# Side-chain choices for a nanobody against an NTF2 family protein

An arginine at the end of a helix, with aromatic side chains nearby, marks this site on the target, a nuclear transport factor 2 (NTF2) family protein.

Target sequence: MNTPTDTLNRYFSLSNTAGQNGQDFTELIKLFASEATITSGRGETAKGIDGIQDFFRTFFARNTELHHVWNTRRVDSTQYAVDWAVAGRSAAGKVFAITGTDTATLNADNRITSLLVEVH

Starting nanobody (VHH): QVQLQESGGGLVQAGGSLRLSCAASGRSLSRYPMGWYRQAPGKEREFVATIYAGDVTKYADSVKGRFTISRDNAKNTVYLQMNSLKPEDTAVYYCAAEGDDSFSLFLWEDDFGYWGQGTQVTVSS

Modelled complex:
Amino acid sequence: MNTPTDTLNRYFSLSNTAGQNGQDFTELIKLFASEATITSGRGETAKGIDGIQDFFRTFFARNTELHHVWNTRRVDSTQYAVDWAVAGRSAAGKVFAITGTDTATLNADNRITSLLVEVH
Amino acid sequence: QVQLQESGGGLVQAGGSLRLSCAASGRSLSRYPMGWYRQAPGKEREFVATIYAGDVTKYADSVKGRFTISRDNAKNTVYLQMNSLKPEDTAVYYCAAEGDDSFSLFLWEDDFGYWGQGTQVTVSS
Repeated sequence: MNTPTDTLNRYFSLSNTAGQNGQDFTELIKLFASEATITSGRGETAKGIDGIQDFFRTFFARNTELHHVWNTRRVDSTQYAVDWAVAGRSAAGKVFAITGTDTATLNADNRITSLLVEVH
Repeated sequence: QVQLQESGGGLVQAGGSLRLSCAASGRSLSRYPMGWYRQAPGKEREFVATIYAGDVTKYADSVKGRFTISRDNAKNTVYLQMNSLKPEDTAVYYCAAEGDDSFSLFLWEDDFGYWGQGTQVTVSS
């Protein structure tokens, strides 16, 4: 039993652990459709599974510890917004706390096809 | 204050090799993303390679398989080994380091806030 919210909940939960756990990294990637995109608020884009794997590989190389809280809300029939906050630690040892909003589109199989990540 | 100083540029024939070095002072490099960028005359500065903590690396498609980024934490130095050089690789090469105020949680590139002066690489045909 899966819903779009279940997918997004797994996305943020796995984002906390996938940097240190190879199986969790694999499960995180599986949440995306094969032609999915991840886009930043500045327009940078990762495309397809290979691009998304490269994105998360370098992302977790920069961020060694992450602890998210989040709220998911429906925008329309296929689109969801997630307001999140994260406490984290960079690879340099810098502690941070930031907030942001993701906008996600999911397909009929509840896989992410488009993810826009906006950091506040 | 972080200062970056490139060296190792020069003139080389196509098919040849060069190794660029970037010595840093004011901060240990070992935990920060470090990168190489290049700029040919009349063109925008373009990404070449980045090295992250844990020696995770990323390369531009145009240099994959020919260039290798590495670092020596004891010398606080980052290297770019450039093999099978082509005339298209002719450019000023810049070393870059993540800035103190840059941070990216879900973004691709950090804002590289520190830049070296550049070293010229010229590849003759």

All structures and binding effects here are predicted by computation, not measured in a laboratory. Numbering runs sequentially along each chain, not by an antibody scheme. Residues are the binder's unless assigned to the target. Each candidate is built on and compared with the working design, the best so far.

## Candidate 1

Problem: What do F103M and L105I do in CDR3?

Solution: They are predicted to be tolerated, without gain, and are not kept. Phe103 and Leu105 both rest against target Phe96. Met103 only grazes target Lys94 and Ile98, while Ile105 makes a backbone hydrogen bond to target Arg62. Asp100 loses its backbone bond to target Lys94, so gains and losses may cancel.

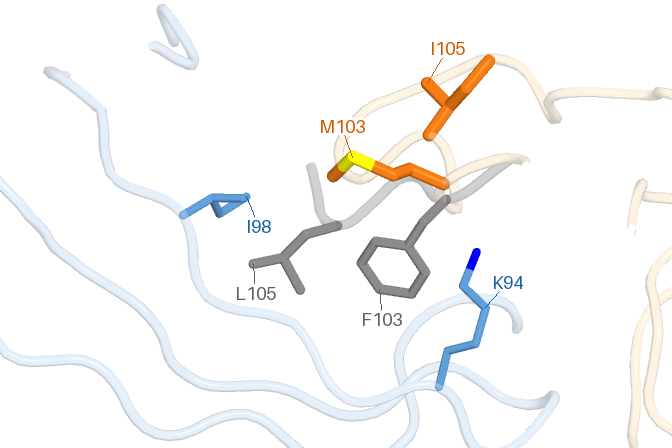
L105I and F103M near target Lys94 and Ile98, old binder laid onto the new pose, with old side chains gray, new ones orange and target residues blue. Only one of the repeated predictions is pictured each time, with dashes for its possible hydrogen bonds; the description keeps to bonds found in a majority of the models.

## Candidate 2

Problem: How do Y52R in CDR2 and S102K in CDR3 fare?

Solution: This candidate is expected to be a much weaker binder. Tyr52 lies against target helix residues Thr58, Ala61 and Arg62, and Ser102 brushes target Lys94. No reliable pose emerges, but placing positive charges near the target's own may cause repulsion.

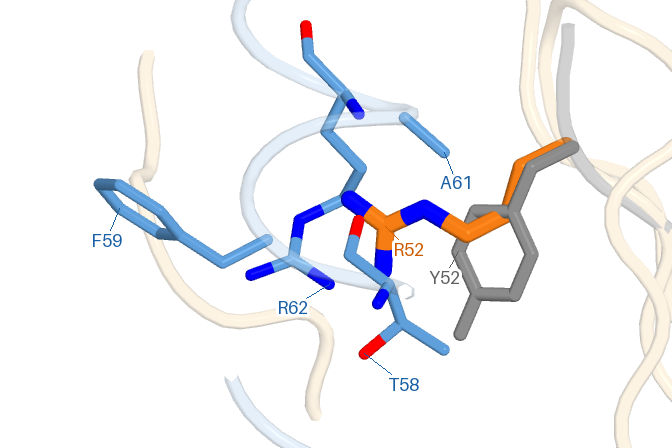
Y52R on the earlier pose, beside target Thr58, Phe59, Ala61 and Arg62.

## Candidate 3

Problem: What follows from Y52Q and A53W in CDR2 with W108V and E109D in CDR3?

Solution: The set is predicted to be severely damaging. It removes the Tyr52 ring and shrinks Trp108, which spans target Ile38, Thr39, Ser40, Glu44 and Phe55. Ala53 and Glu109 have only marginal contacts to lose. Reduced aromatic packing is a plausible cause, though the new pose is uncertain.

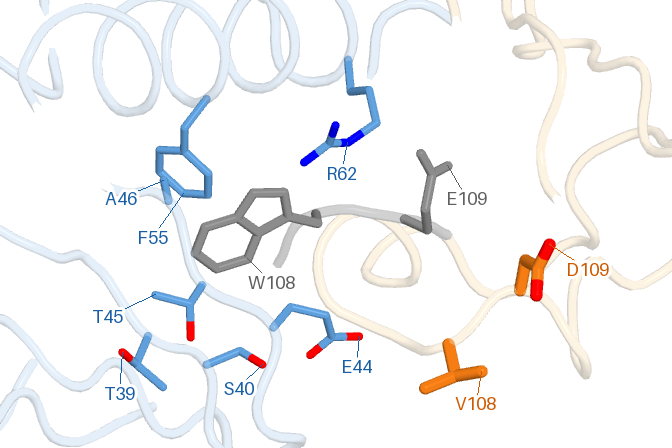
W108V and E109D on the earlier pose, near target Ser40, Glu44 and Phe55.

## Candidate 4

Problem: Can leucine replace two aromatics, through Y52L and F106L?

Solution: The pair is predicted to destabilize the complex greatly. In the working design, Phe106 of CDR3 meets target Phe59 and Trp84, while Tyr52 covers the helix. Leucine is hydrophobic but lacks a flat face, so shape may matter; there is no dependable pose to check.

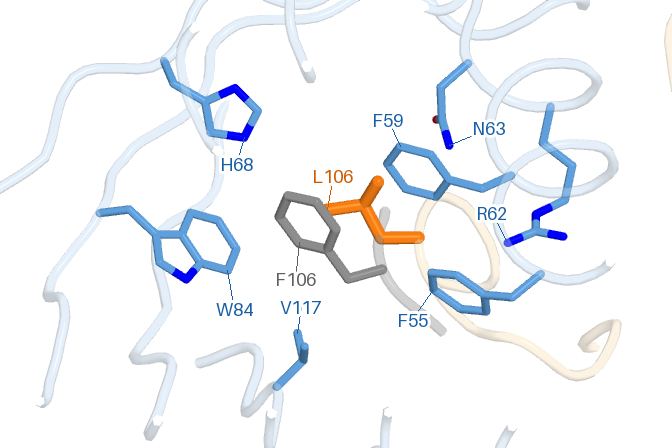
F106L on the earlier pose, among target Phe55, Phe59 and Trp84.

## Candidate 5

Problem: What about Y52S and F106V at the same positions?

Solution: This candidate is predicted to bind far more weakly and cannot be placed with confidence. The shorter side chains probably cover less of the target's helix and aromatic patch, although neither swap is tested alone.

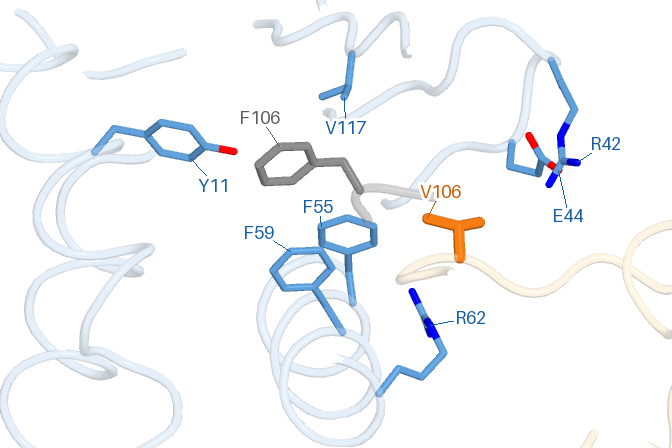
F106V on the earlier pose, near target Phe55, Phe59 and Arg62.

## Candidate 6

Problem: What is the effect of A53I, L105W and W108K?

Solution: They are predicted to be damaging, so the start remains the working design. Bulk is added at Ala53, close to target Ala61 and Ala91, and at Leu105, against target Phe96. A charged chain replaces the broad Trp108 ring. Crowding or lost packing could be responsible, but the pose is unresolved.

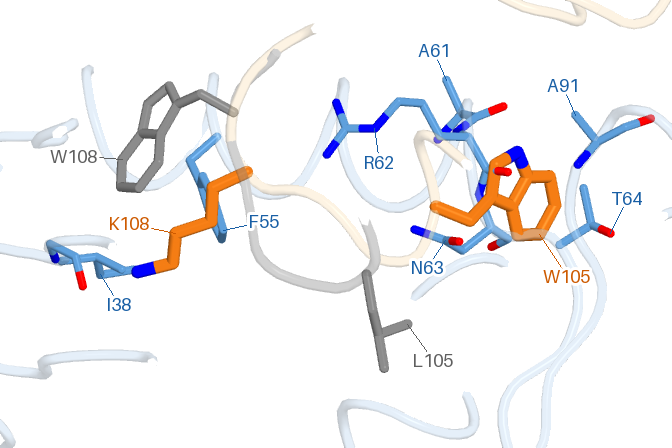
L105W and W108K on the earlier pose, near target Ile38, Phe55 and Arg62.

## Candidate 7

Problem: How does R31N in CDR1 perform with F103Y?

Solution: The pair is predicted to be advantageous and is carried forward. Arg31 hydrogen-bonds to the backbone of target Ala91 and Ala92, whereas Asn31 simply rests on that Ala91. Tyr103 gives up target Phe96 without finding a steady partner. Elsewhere, Glu109 gains a hydrogen bond to target Ser40, and Trp108 loses its backbone bond to target Arg62. These contacts do not readily explain the gain.

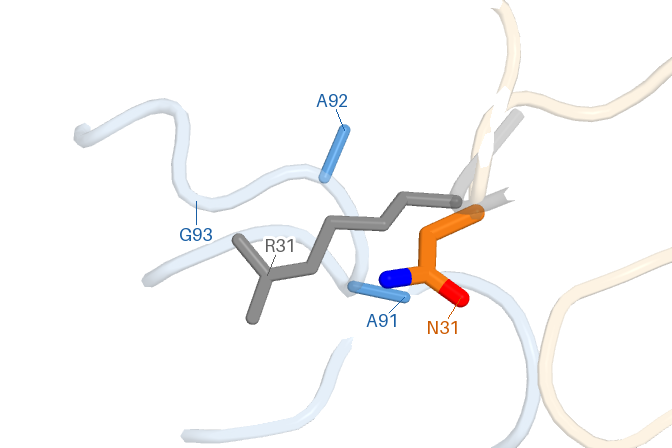
R31N beside target Ala91, Ala92 and Gly93.

## Candidate 8

Problem: What happens with N31S plus D100R and D110Y in CDR3?

Solution: A much weaker binder is expected, with no trustworthy pose. Before the swaps, Asn31 touches target Ala91, Asp100 has a backbone bond to target Lys94, and Asp110 forms a salt bridge with target Arg62. Removing acids near these basic residues plausibly spoils the charge match.

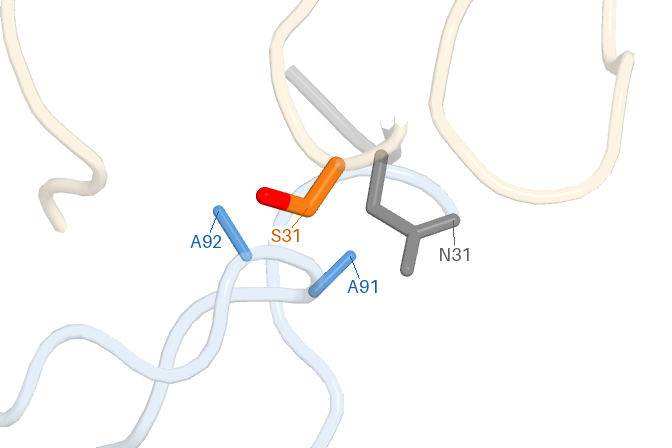
N31S on the earlier pose, beside target Ala91 and Ala92.

## Candidate 9

Problem: How do Y32H in CDR1 and L107D and E109D in CDR3 affect the complex?

Solution: They are predicted to stabilize it and enter the working design. His32 retains contact with target Ala92. Leu107 packs against target Phe59, Phe96 and Ile98; Asp107 instead hydrogen-bonds to target Thr58. Asp109 keeps the salt bridge to target Arg42 and loses other contacts, including a close approach to target Glu44, perhaps easing repulsion. The pose also shifts, adding hydrogen bonds from Gly99 to target Lys94 and Tyr103 to target Arg62, so no single swap earns the credit.

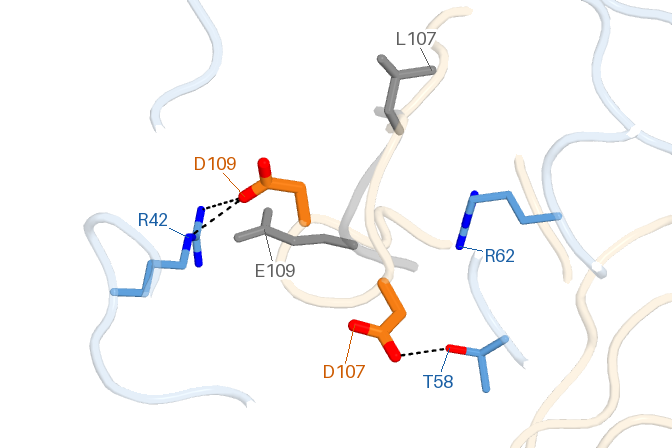
L107D and E109D with target Arg42, Thr58 and Arg62, old binder laid onto the new pose.

## Candidate 10

Problem: What comes of combining N31K, V56E, W108Y and D109E?

Solution: The candidate is predicted to bind much more weakly. Val56 in CDR2 contacts target Arg57, Thr58 and Ala61, but charged Glu56 keeps only the alanine. Tyr108 merely skims the target where tryptophan packs broadly, Glu109 loses the bridge to target Arg42, and Lys31 retains target Ala92 but not Ala91. These losses probably add up.

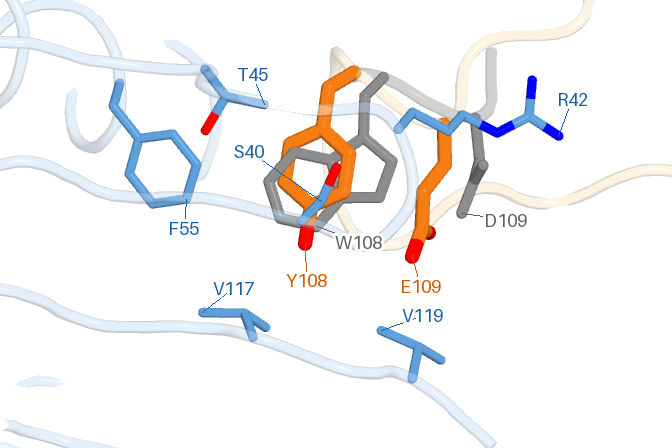
W108Y and D109E near target Ser40, Arg42 and Phe55.

## Candidate 11

Problem: What do H32Y and D110E change?

Solution: The result is expected to be a stronger binder and becomes the working design. Tyr32 still meets target Ala92. Glu110 preserves the salt bridge to target Arg62 and also packs against it, perhaps through its extra methylene. Trp108 trades target Thr45 for Ile38, Thr39 and Glu44, which may contribute.

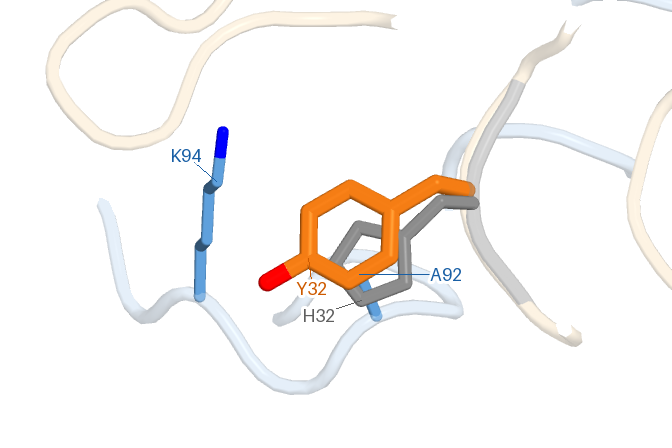
H32Y beside target Ala92 and Lys94.

## Candidate 12

Problem: How does N31S fare with Y52F?

Solution: The pair is predicted to destabilize the complex. Phe52 keeps tyrosine's helix contacts without the hydroxyl, while Ser31 touches target Ala92 instead of Ala91. Target Lys94 gains a backbone bond from Asp100 but loses one from Gly99 and a salt bridge with Glu98. The cost may lie in that rearrangement.

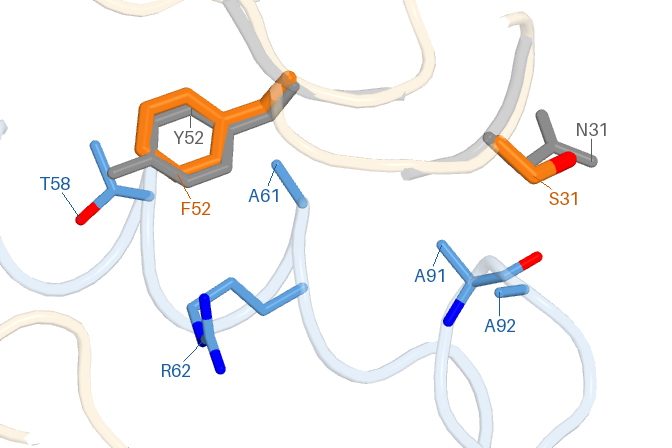
Y52F and N31S with target Thr58, Ala61, Arg62, Ala91 and Ala92.

## Candidate 13

Problem: What results from Y32L and W108Y?

Solution: The candidate is predicted to bind more weakly. Leu32 maintains contact with target Ala92. The smaller Tyr108 ring holds target Ser40 and Phe55 and adds Thr45, but surrenders target Ile38, Thr39, Glu44 and Val117. The Glu98 bridge to target Lys94 also disappears, and either loss could matter.

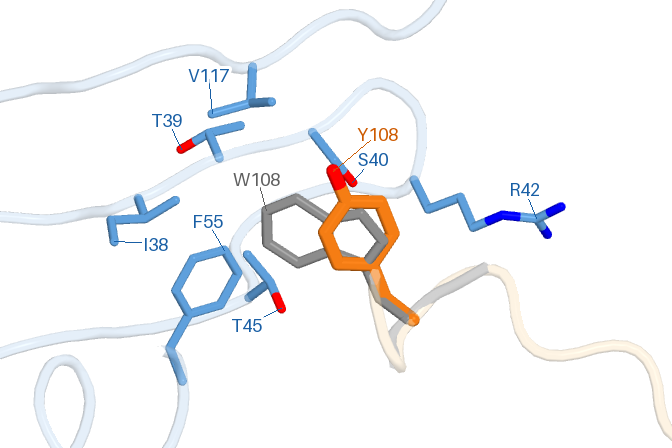
W108Y among target Ile38, Ser40, Thr45, Phe55 and Val117.

## Candidate 14

Problem: What is the joint effect of Y52F, D100E, D107L and W108G?

Solution: This candidate is predicted to bind more tightly, and all four swaps are kept. Phe52 preserves the helix contacts, Glu100 makes a backbone bond to target Lys94, and Leu107 trades a hydrogen bond to target Thr58 for packing against target Arg62. Gly108 abandons tryptophan's broad contacts, and Glu98, Gly99 and Ser102 lose their links to target Lys94.

However, Pro33 and Tyr103 now also pack against target Arg62, and Phe106 covers target Ser40, Phe55 and Val117, previously partners of Trp108. Flexible glycine may help CDR3 settle differently, though its contribution cannot be separated from the rest.

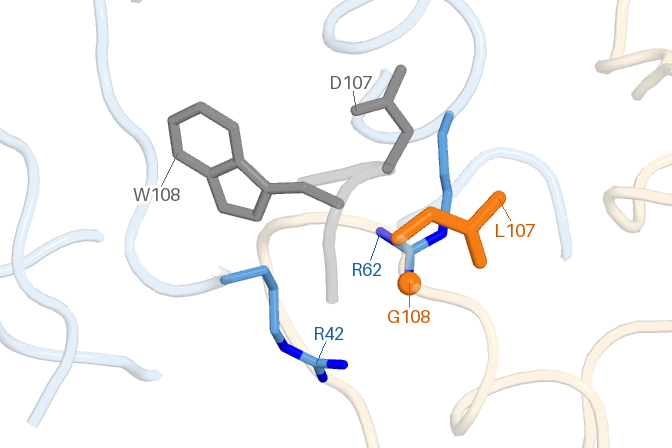
W108G and D107L near target Arg42 and Arg62, old binder laid onto the new pose.

## Candidate 15

Problem: How does the design respond to V56Y, S104Q and F106W?

Solution: The swaps are predicted to be highly damaging. Tyr56 retains valine's partners, but Gln104 loses serine's hydrogen bond to target Arg42. Trp106 gains a backbone bond to that arginine and reaches target Ile38 and Glu44, while leaving target Phe59, Val117 and Val119. Tyr103 loses its packing against target Arg62 and its hydrogen bond to target Asn63. The larger CDR3 side chains may disturb a close fit.

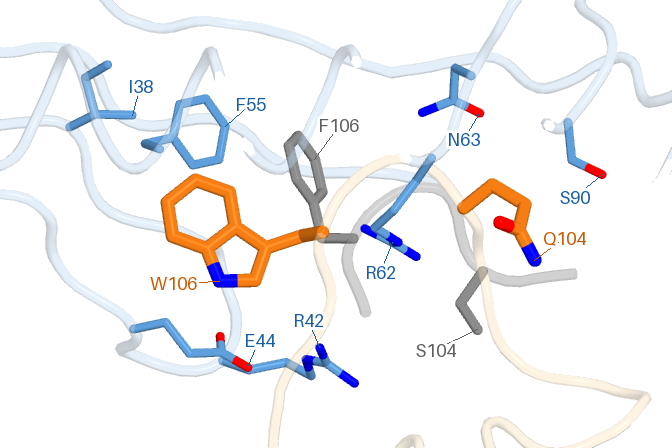
F106W and S104Q near target Ile38, Arg42, Glu44, Phe55 and Arg62.

## What this target wants

Candidate 14 is the best overall and is expected to be a far stronger binder than the start, with a confidently modelled interface.

Final sequence: QVQLQESGGGLVQAGGSLRLSCAASGRSLSNYPMGWYRQAPGKEREFVATIFAGDVTKYADSVKGRFTISRDNAKNTVYLQMNSLKPEDTAVYYCAAEGEDSYSLFLGDEDFGYWGQGTQVTVSS

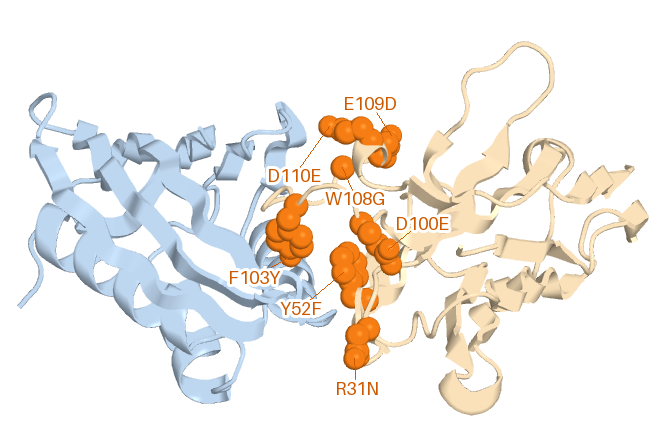
The final complex, with the target pale blue, the binder pale orange and side chains that differ from the start as orange spheres.

The predictions favor an interface carried mainly by CDR3. Hydrophobic Leu105 and Phe106 cover the target patch that includes Phe55, Phe59, Trp84 and Phe96. Rings and nonpolar chains at Pro33, Phe52, Tyr103 and Leu107 surround target Arg62. Acids supply the charge match, with Glu98 bridging to that arginine and Glu110 and Asp111 to target Arg42, which small, polar Ser104 also hydrogen-bonds. Val56 rests on the target helix, and Asn31 and Tyr32 meet the target loop around Ala92.

The predictions disfavor combinations that remove the aromatic ring at binder position 52, replace Phe106, or strip the acids from positions 100 and 110. Position 108 depends on context: most candidates replacing its tryptophan fare worse, yet the best has glycine there, with Phe106 covering part of the same surface. Because every candidate combines swaps, these preferences apply to side chains together with their neighbors.